Designing a minibinder against a GCN5 N-acetyltransferase

How can a small helical protein grip a surface that mixes exposed backbone, aromatic rings and positive charge? Backbone groups need hydrogen-bond partners to replace the water they lose, rings need cover, and lysine and arginine invite acids that are themselves costly to bury. This site on N-acetyltransferase GCN5 from Youngiibacter poses all three problems.

Target sequence: MDGYRIVNEPDEGKFFVVTESGERLGEMEYILKDGLITVLHTNLEPVLQGTGMGQKLVDNVADFARDNNFKVNASCFYARKVLAKHADRYADILGPEVEATL

Starting binder, 92 residues: DYEKIKKFEKKLIEILKSYGIDVEEMKSELNSLFKSLRRLVYRLVEGNASDDDIEDYFYEAIDNHGIDKYGPSDELLKELAELFIELVNSIR

Co-folded model of the target and the binder:
Amino acid sequence: MDGYRIVNEPDEGKFFVVTESGERLGEMEYILKDGLITVLHTNLEPVLQGTGMGQKLVDNVADFARDNNFKVNASCFYARKVLAKHADRYADILGPEVEATL
Amino acid sequence: DYEKIKKFEKKLIEILKSYGIDVEEMKSELNSLFKSLRRLVYRLVEGNASDDDIEDYFYEAIDNHGIDKYGPSDELLKELAELFIELVNSIR
């Protein structure tokens, strides 16, 4: 959506959806250990729900993994379904937990 | 449309119970989920959302309202998603 940015804050283990004014309206929480990102939770304010922003968050996590030669697992049901459903797009960074669902 | 949504919510709770989920324990999460789903239904109808999109946005809502911490299986969540898809399509 116009006017939103996604920002990775590794010290918090979160990607945030941020407005032009700096307001945080969404997040995707993860842990990173031994080259494996595990997505734990997604939380979007109502204005972002049903808009495709969740998909953009997954894309940003995937790009982070690509940039660092990491793999991506997900315990969060939403992220797991998105990664598995679009496995052709994410094939290079799928972690074992997601690959097992294919 | 009010009656269809009410029927959906009742059925969703029945399905949760049939899988052994303690719905009283998750009452707060269910109330917040239902408020969100009521809003989402009309957005999806107005936007002519595909079944695939409806399913994805349902899973987004499940995660957003913390339902996953009660351990619903993928099978349970798929069944609930199908029920939600039927609701959205019935209102068109």

All structures here are models, and every effect on binding comes from a computed interface score, with no experiment behind it.

The target presents a strand at L40 to L44, a short helix and glycine-rich loop at P46 to G52, and a helix bearing F77, Y78, R80, K81 and K85. The binder meets it mainly with helix 3, flanked by helices 2 and 4. Each variant is built from the incumbent, the best design so far, and compared with it.

1. What happens if the binder takes L40T and R43N in helix 2, with Y59G in helix 3? Result: predicted binding is far weaker, and the starting design stays. No reliable complex emerges, so only the old contacts can guide us. Binder R43 bonded to the backbone of target Q49, Y59 lay against target F77 and K81, and L40 only grazed target G50. Asparagine has less reach than arginine, and glycine removes a ring while loosening a helix, so either could be responsible.

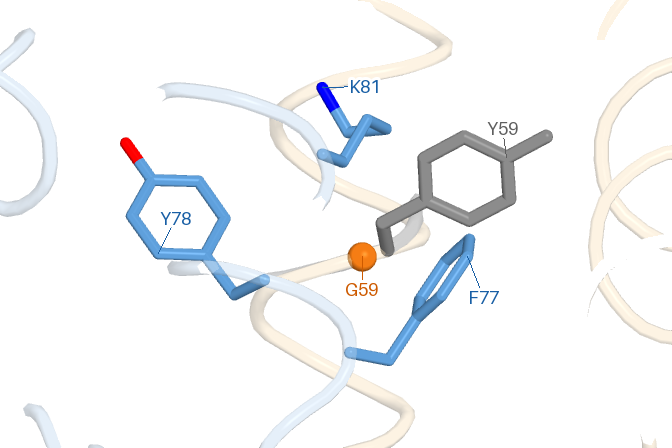
Binder Y59G near target F77, Y78 and K81, with the old side chain gray, the new one orange and target residues blue, as in all the close-ups. The close-ups each come from a single predicted structure, whose polar contacts are dashed; the text goes by what most predictions agree on, which may be fewer bonds.

2. How does the binder respond to R39Q, R43Q, D56N and L77D? Result: the variant is greatly inferior by the score and is set aside, again without a dependable model of the complex. Binder R39 had rested on target P46, R43 had bonded to the target loop, D56 had formed a salt bridge with target K85, and L77 had covered target F77. Three charges are erased and another is placed where a leucine met a ring, leaving several plausible causes.

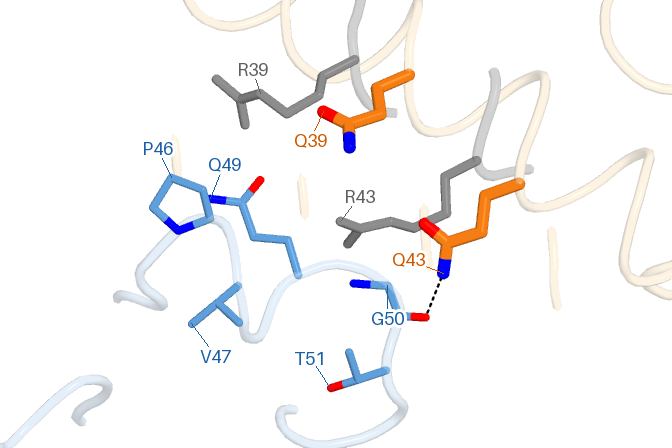
Binder R43Q and R39Q beside target P46, V47, Q49, G50 and T51.

3. What about neutral side chains for three acids of helix 3, through E55Q, D56T and E60Q? Result: the variant comes out far behind in the prediction and cannot be placed on the target with any certainty. Binder E55 had no lasting contact, but D56 paired with target K85, while E60 lay against target L44 and Y78 and bonded to the G50 backbone. Carboxylates suit both lysine and backbone NH groups, so the missing charge may matter. The incumbent stands.

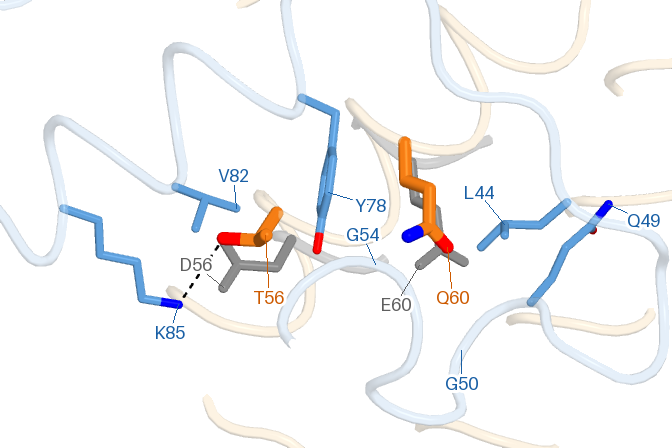
Binder E60Q and D56T with target L44, Q49, G50, Y78 and K85.

4. What follows from L12A in helix 1 together with N64T in helix 3? Result: the pair is computed to be favorable and becomes the incumbent. Binder position 12 has no sustained target contact in either form. T64 keeps the asparagine's contact with target N43 and its bond to the L44 backbone, and adds a main-chain hydrogen bond with target T42. Elsewhere, binder Y59 meets target Y78 and E60 bonds to the target G54 backbone. A compact threonine may let the helix approach the strand, although L12A could contribute indirectly.

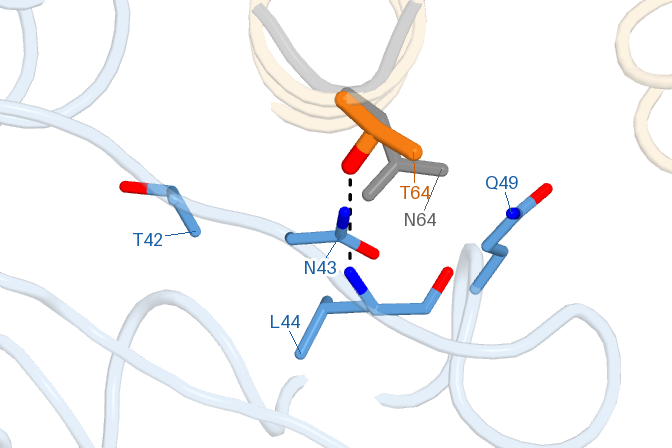
Binder N64T beside target T42, N43, L44 and Q49.

5. Where do D52G and Y59F in helix 3, with D74T and L77A in helix 4, take us? Result: predicted binding is weaker, so the edits are dropped. Binder G52 loses the salt bridge to target K85, and T74 offers target R80 a hydrogen bond in place of salt bridges to R80 and K81. F59 lies against target F77, Y78 and K81, and A77 still reaches F77. Binder E55 and D56 gain salt bridges to target K81, apparently without making up for the losses.

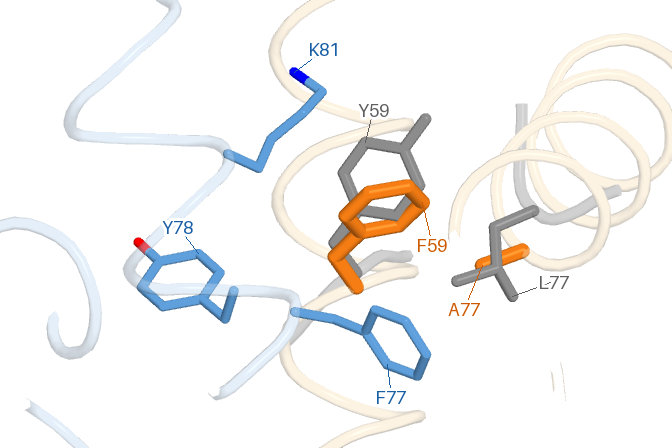
Binder Y59F and L77A near target F77, Y78 and K81.

6. What does T64H, a ring in place of a small alcohol, do on its own? Result: it is superior by the score and is carried forward. Binder H64 gives up threonine's hydrogen bonds and only brushes target N43, L44 and Q49, while binder S36, R39 and Y59 each lose a contact. In exchange, binder D56 settles against target K85 and bonds to H86, and Y57 meets target T51. The binder may have shifted slightly, but the contacts at position 64 do not explain the gain.

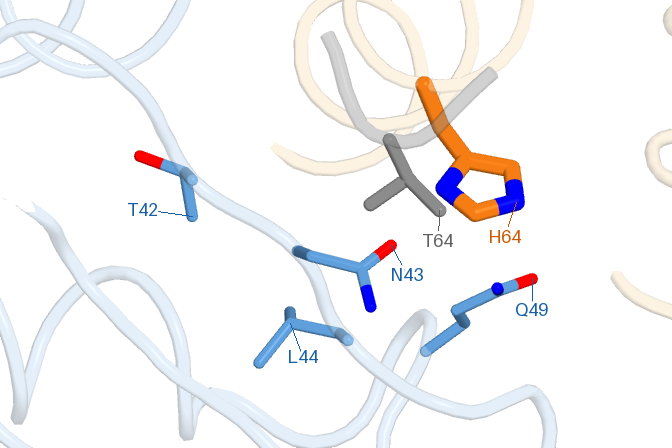
Binder T64H beside target T42, N43, L44 and Q49.

7. How do L40Q in helix 2 and D52Y in helix 3 fare? Result: they are computed to be strongly unfavorable, and the incumbent remains. Binder position 40 touches the target only lightly either way. Y52 lies against target K85 and H86 and bonds to Q55 and H86, but the aspartate's salt bridge to K85 is gone. Binder D56 also loses K85 and H86, turning to target Y78. The new contacts seem a poor trade for charge pairing with that lysine.

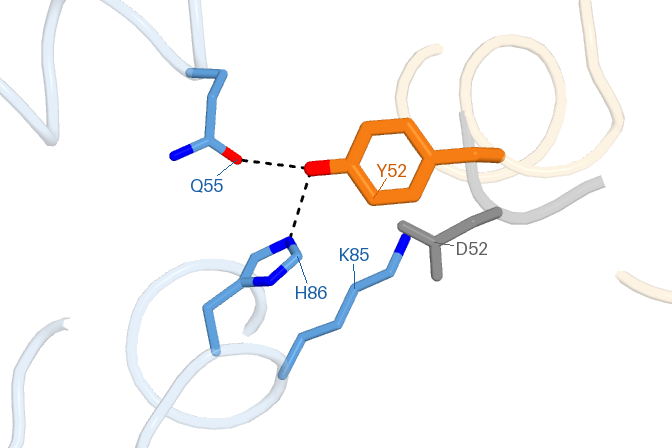
Binder D52Y near target Q55, K85 and H86.

8. Suppose we combine R43Q, D56S and D63W: what then? Result: the variant falls far behind in the prediction, has no trustworthy bound arrangement, and is discarded. Binder R43 had bonded to the backbone of target P46 and Q49, and D56 had engaged target Q55, K85 and H86. D63 had sat against target F77 and Y78, bonding to the Y78 backbone. Tryptophan may be too large there, but the two lost charges elsewhere could matter as much.

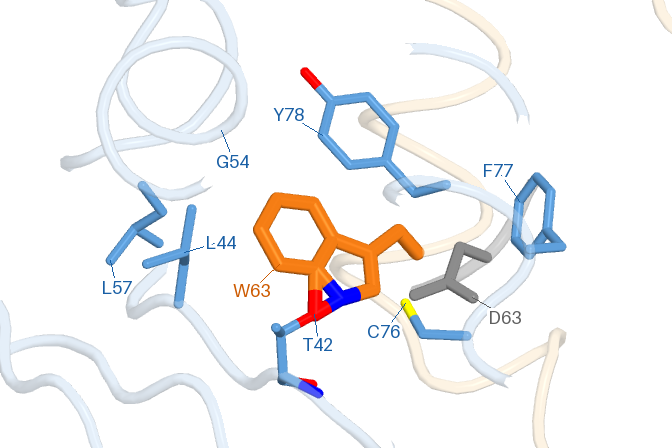
Binder D63W among target T42, L44, C76, F77 and Y78.

9. What comes of S36T, R43K and D52E, each of which keeps its chemical class? Result: predicted binding is much weaker, and none is kept. Binder T36, like serine, hardly reaches target Q49. K43 holds the target Q49 backbone but lets go of P46. The longer E52 loses its bonds to target K85, and binder D56 loses its bond to target H86, although D63 gains bonds to target T42. Keeping a charge does not keep its geometry, which may be what counts here.

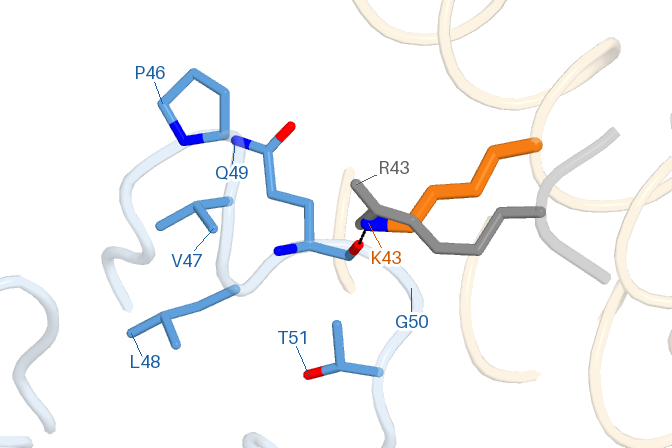
Binder R43K beside target P46, V47, L48, Q49 and G50.

10. And if R43K comes with Y57W, E60N and H64E? Result: this variant is far inferior by the score, with its placement unresolved, and the incumbent holds. Binder Y57 had lain along target G50, T51 and G52, bonding to the G52 backbone, while R43 and E60 bonded to the same stretch of backbone. H64 made only light contact. Changing the shape of three partners of that loop at once plausibly spoils the fit.

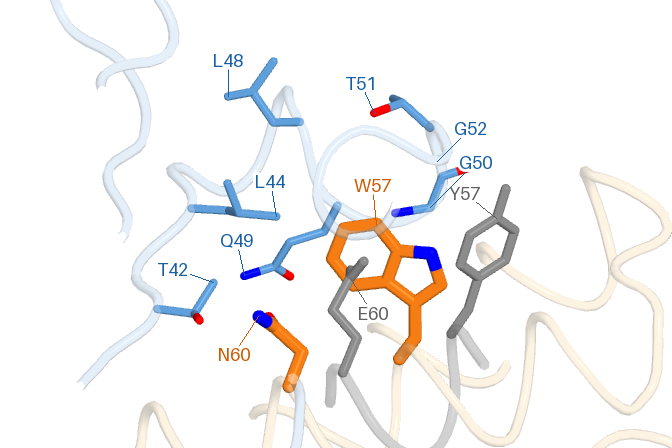
Binder Y57W and E60N with target L44, Q49, G50, T51 and G52.

11. What is the effect of R39I alongside H64T, a return to threonine? Result: the pair is computed to be unfavorable and is not adopted. Binder T64 recovers its bonds to target T42 and L44, but I39 has no steady partner where arginine bonded to target Q49. Binder E55 loses target K85, D56 loses H86, and Y57 loses T51. Since histidine outscored threonine in variant 6, R39I cannot simply take the blame.

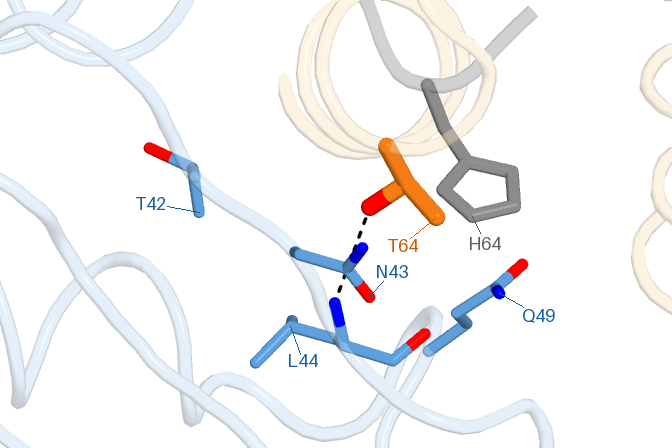
Binder H64T beside target T42, N43, L44 and Q49.

12. What does D63S do as a single edit? Result: predicted binding is far weaker, so aspartate stays. Binder D63 lay against target F77 and Y78 and bonded to the Y78 backbone, whereas serine only skims C76, F77 and Y78. Binder H64 gains contact with target Q49. With histidine next door, the shorter side chain seems unable to reach its partner.

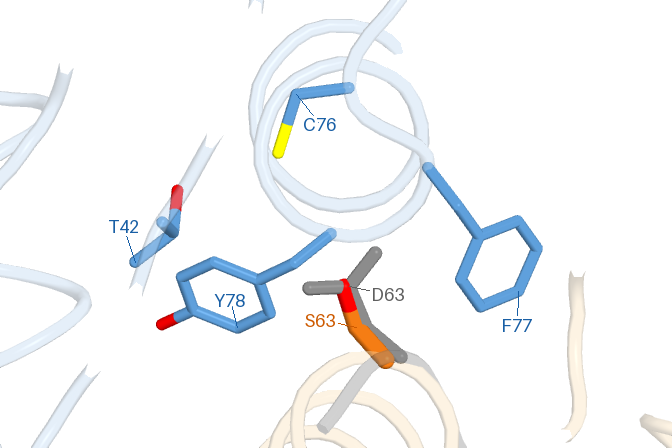
Binder D63S near target T42, C76, F77 and Y78.

13. Now what if D63S and H64T come together, joined by S36D and Y70A? Result: the variant comes out ahead in the prediction and becomes the incumbent. Binder S63 now bonds to the target Y78 backbone and, through its own main chain, to target H41. T64 regains its bonds to target T42 and L44. D36 bonds to target Q49, which serine had scarcely reached, and loop position 70 stays without a steady contact. Some contacts with target K85 are lost. Two small neighbors may seat the helix in a way that serine beside histidine could not, though S36D and Y70A may share the credit.

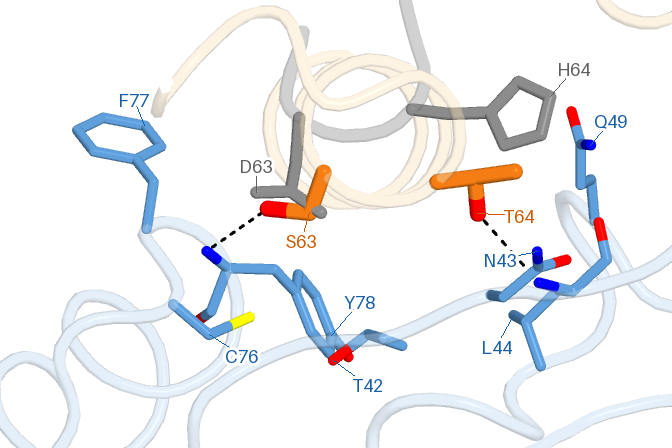
Binder D63S and H64T with target T42, N43, L44, F77 and Y78.

14. What happens when Y59F, E60D and S63A each trim a side chain in helix 3? Result: the variant is greatly inferior by the score, yields no convincing complex, and is dropped. Binder Y59 had covered target F77, Y78 and K81, E60 had bonded to the backbone of target G50 and G54, and S63 to that of target Y78. Aspartate may fall short of the loop, and alanine has no hydroxyl to offer. F59 kept its contacts in variant 5, making it a less obvious suspect.

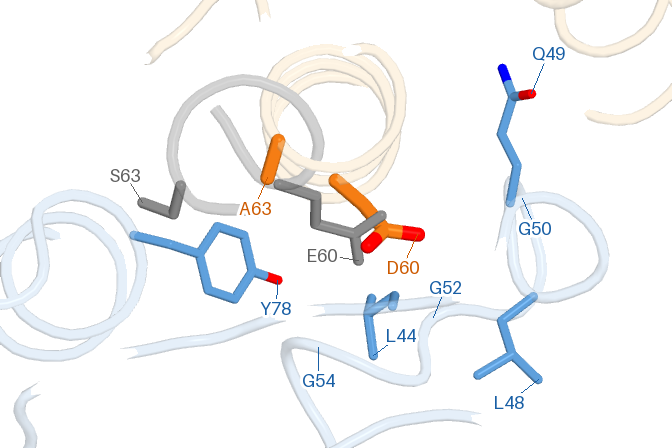
Binder E60D and S63A with target L44, G50, G54 and Y78.

15. How does the binder take T64S in helix 3 with D74W in helix 4? Result: predicted binding is much weaker, leaving the incumbent in place. Binder S64 keeps target N43 and L44 but loses the main-chain bond with T42. W74 spreads over target F77, R80 and K81 at the cost of the R80 salt bridge. Binder S63 and D68 also lose their bonds to the backbone of target Y78 and F77. Either edit could have unsettled this region.

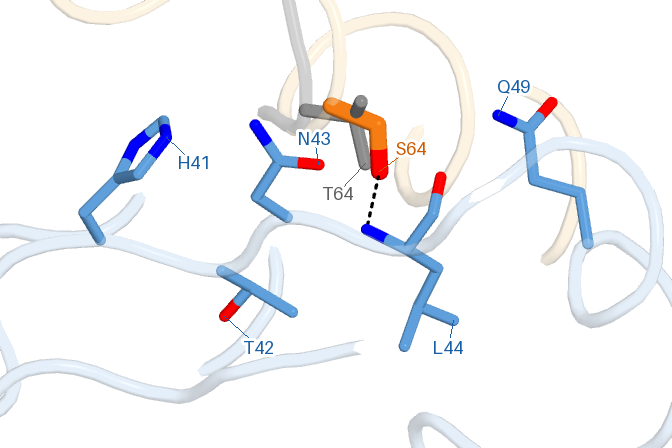
Binder T64S beside target H41, T42, N43, L44 and Q49.

16. What do we expect from A61P in helix 3, I67V in the following loop and K78E in helix 4? Result: the set is computed to be favorable and is kept. Binder P61 rests against target Q49, which alanine only grazed, and position 67 has no steady contact before or after. E78 forms a salt bridge with target K81, where the old lysine had no lasting partner. Binder D52 and E55 gain contacts with target K85, while Y57 loses target G52 and E60 its bond to G54. Charge reversal is an attractive explanation, but it is not isolated, and proline usually strains a helix.

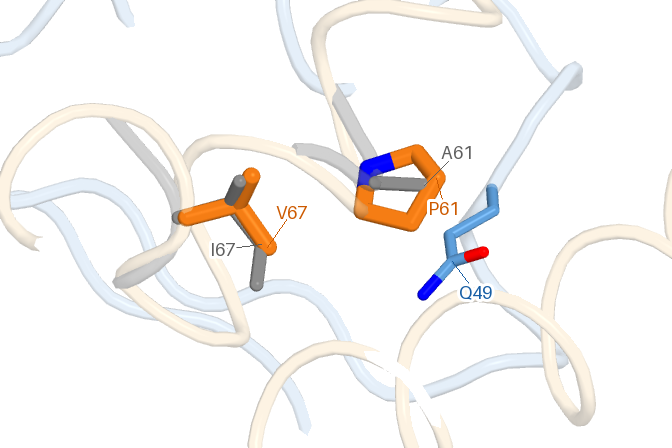
Binder A61P and I67V, with target Q49.

Variant 16 is the best design overall. It is far superior to the start by the score, and its interface is modelled with confidence. It carries L12A, S36D, A61P, D63S, N64T, I67V, Y70A and K78E.

Final sequence: DYEKIKKFEKKAIEILKSYGIDVEEMKSELNSLFKDLRRLVYRLVEGNASDDDIEDYFYEPISTHGVDKAGPSDELLEELAELFIELVNSIR

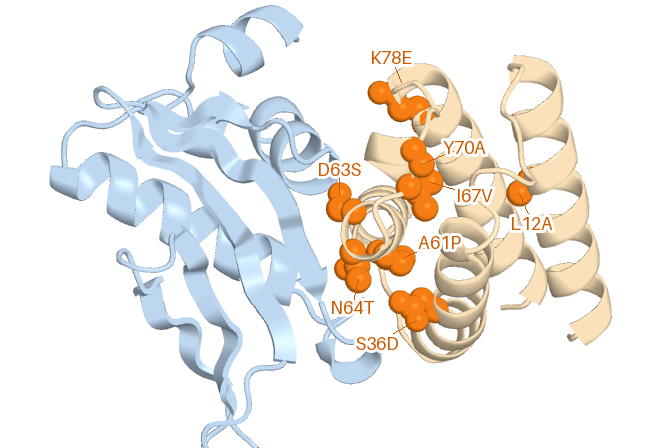
The final complex, with the target pale blue, the binder pale orange and the side chains that differ from the start as orange spheres.

So what does this target want? Most edits came in groups, so the preferences are inferences. Along the target's basic helix, the predictions favor acids: binder D52, E55 and D56 for K85, D74 for R80, and E78 for K81. They favor an aromatic ring at binder 59 over target F77 and Y78, with binder L77 also covering F77.

At the target's short helix and glycine-rich loop, the predictions favor long side chains that reach backbone, above all binder R43 and E60. Binder Y57 lies on target G50, R39 on P46, and D36 and P61 meet Q49. Beside the target strand, binder 63 and 64 are best chosen as a pair: aspartate with histidine scores well, and serine with threonine appears in the best design.

The predictions argue against serine at binder 63 next to histidine at 64, and against trading salt bridges for bulky rings at 52 or 74. Every variant that altered binder R43, D52, D56 or E60 came out behind in the prediction, even when the replacement kept its charge, so preserve the length and shape of those side chains as well.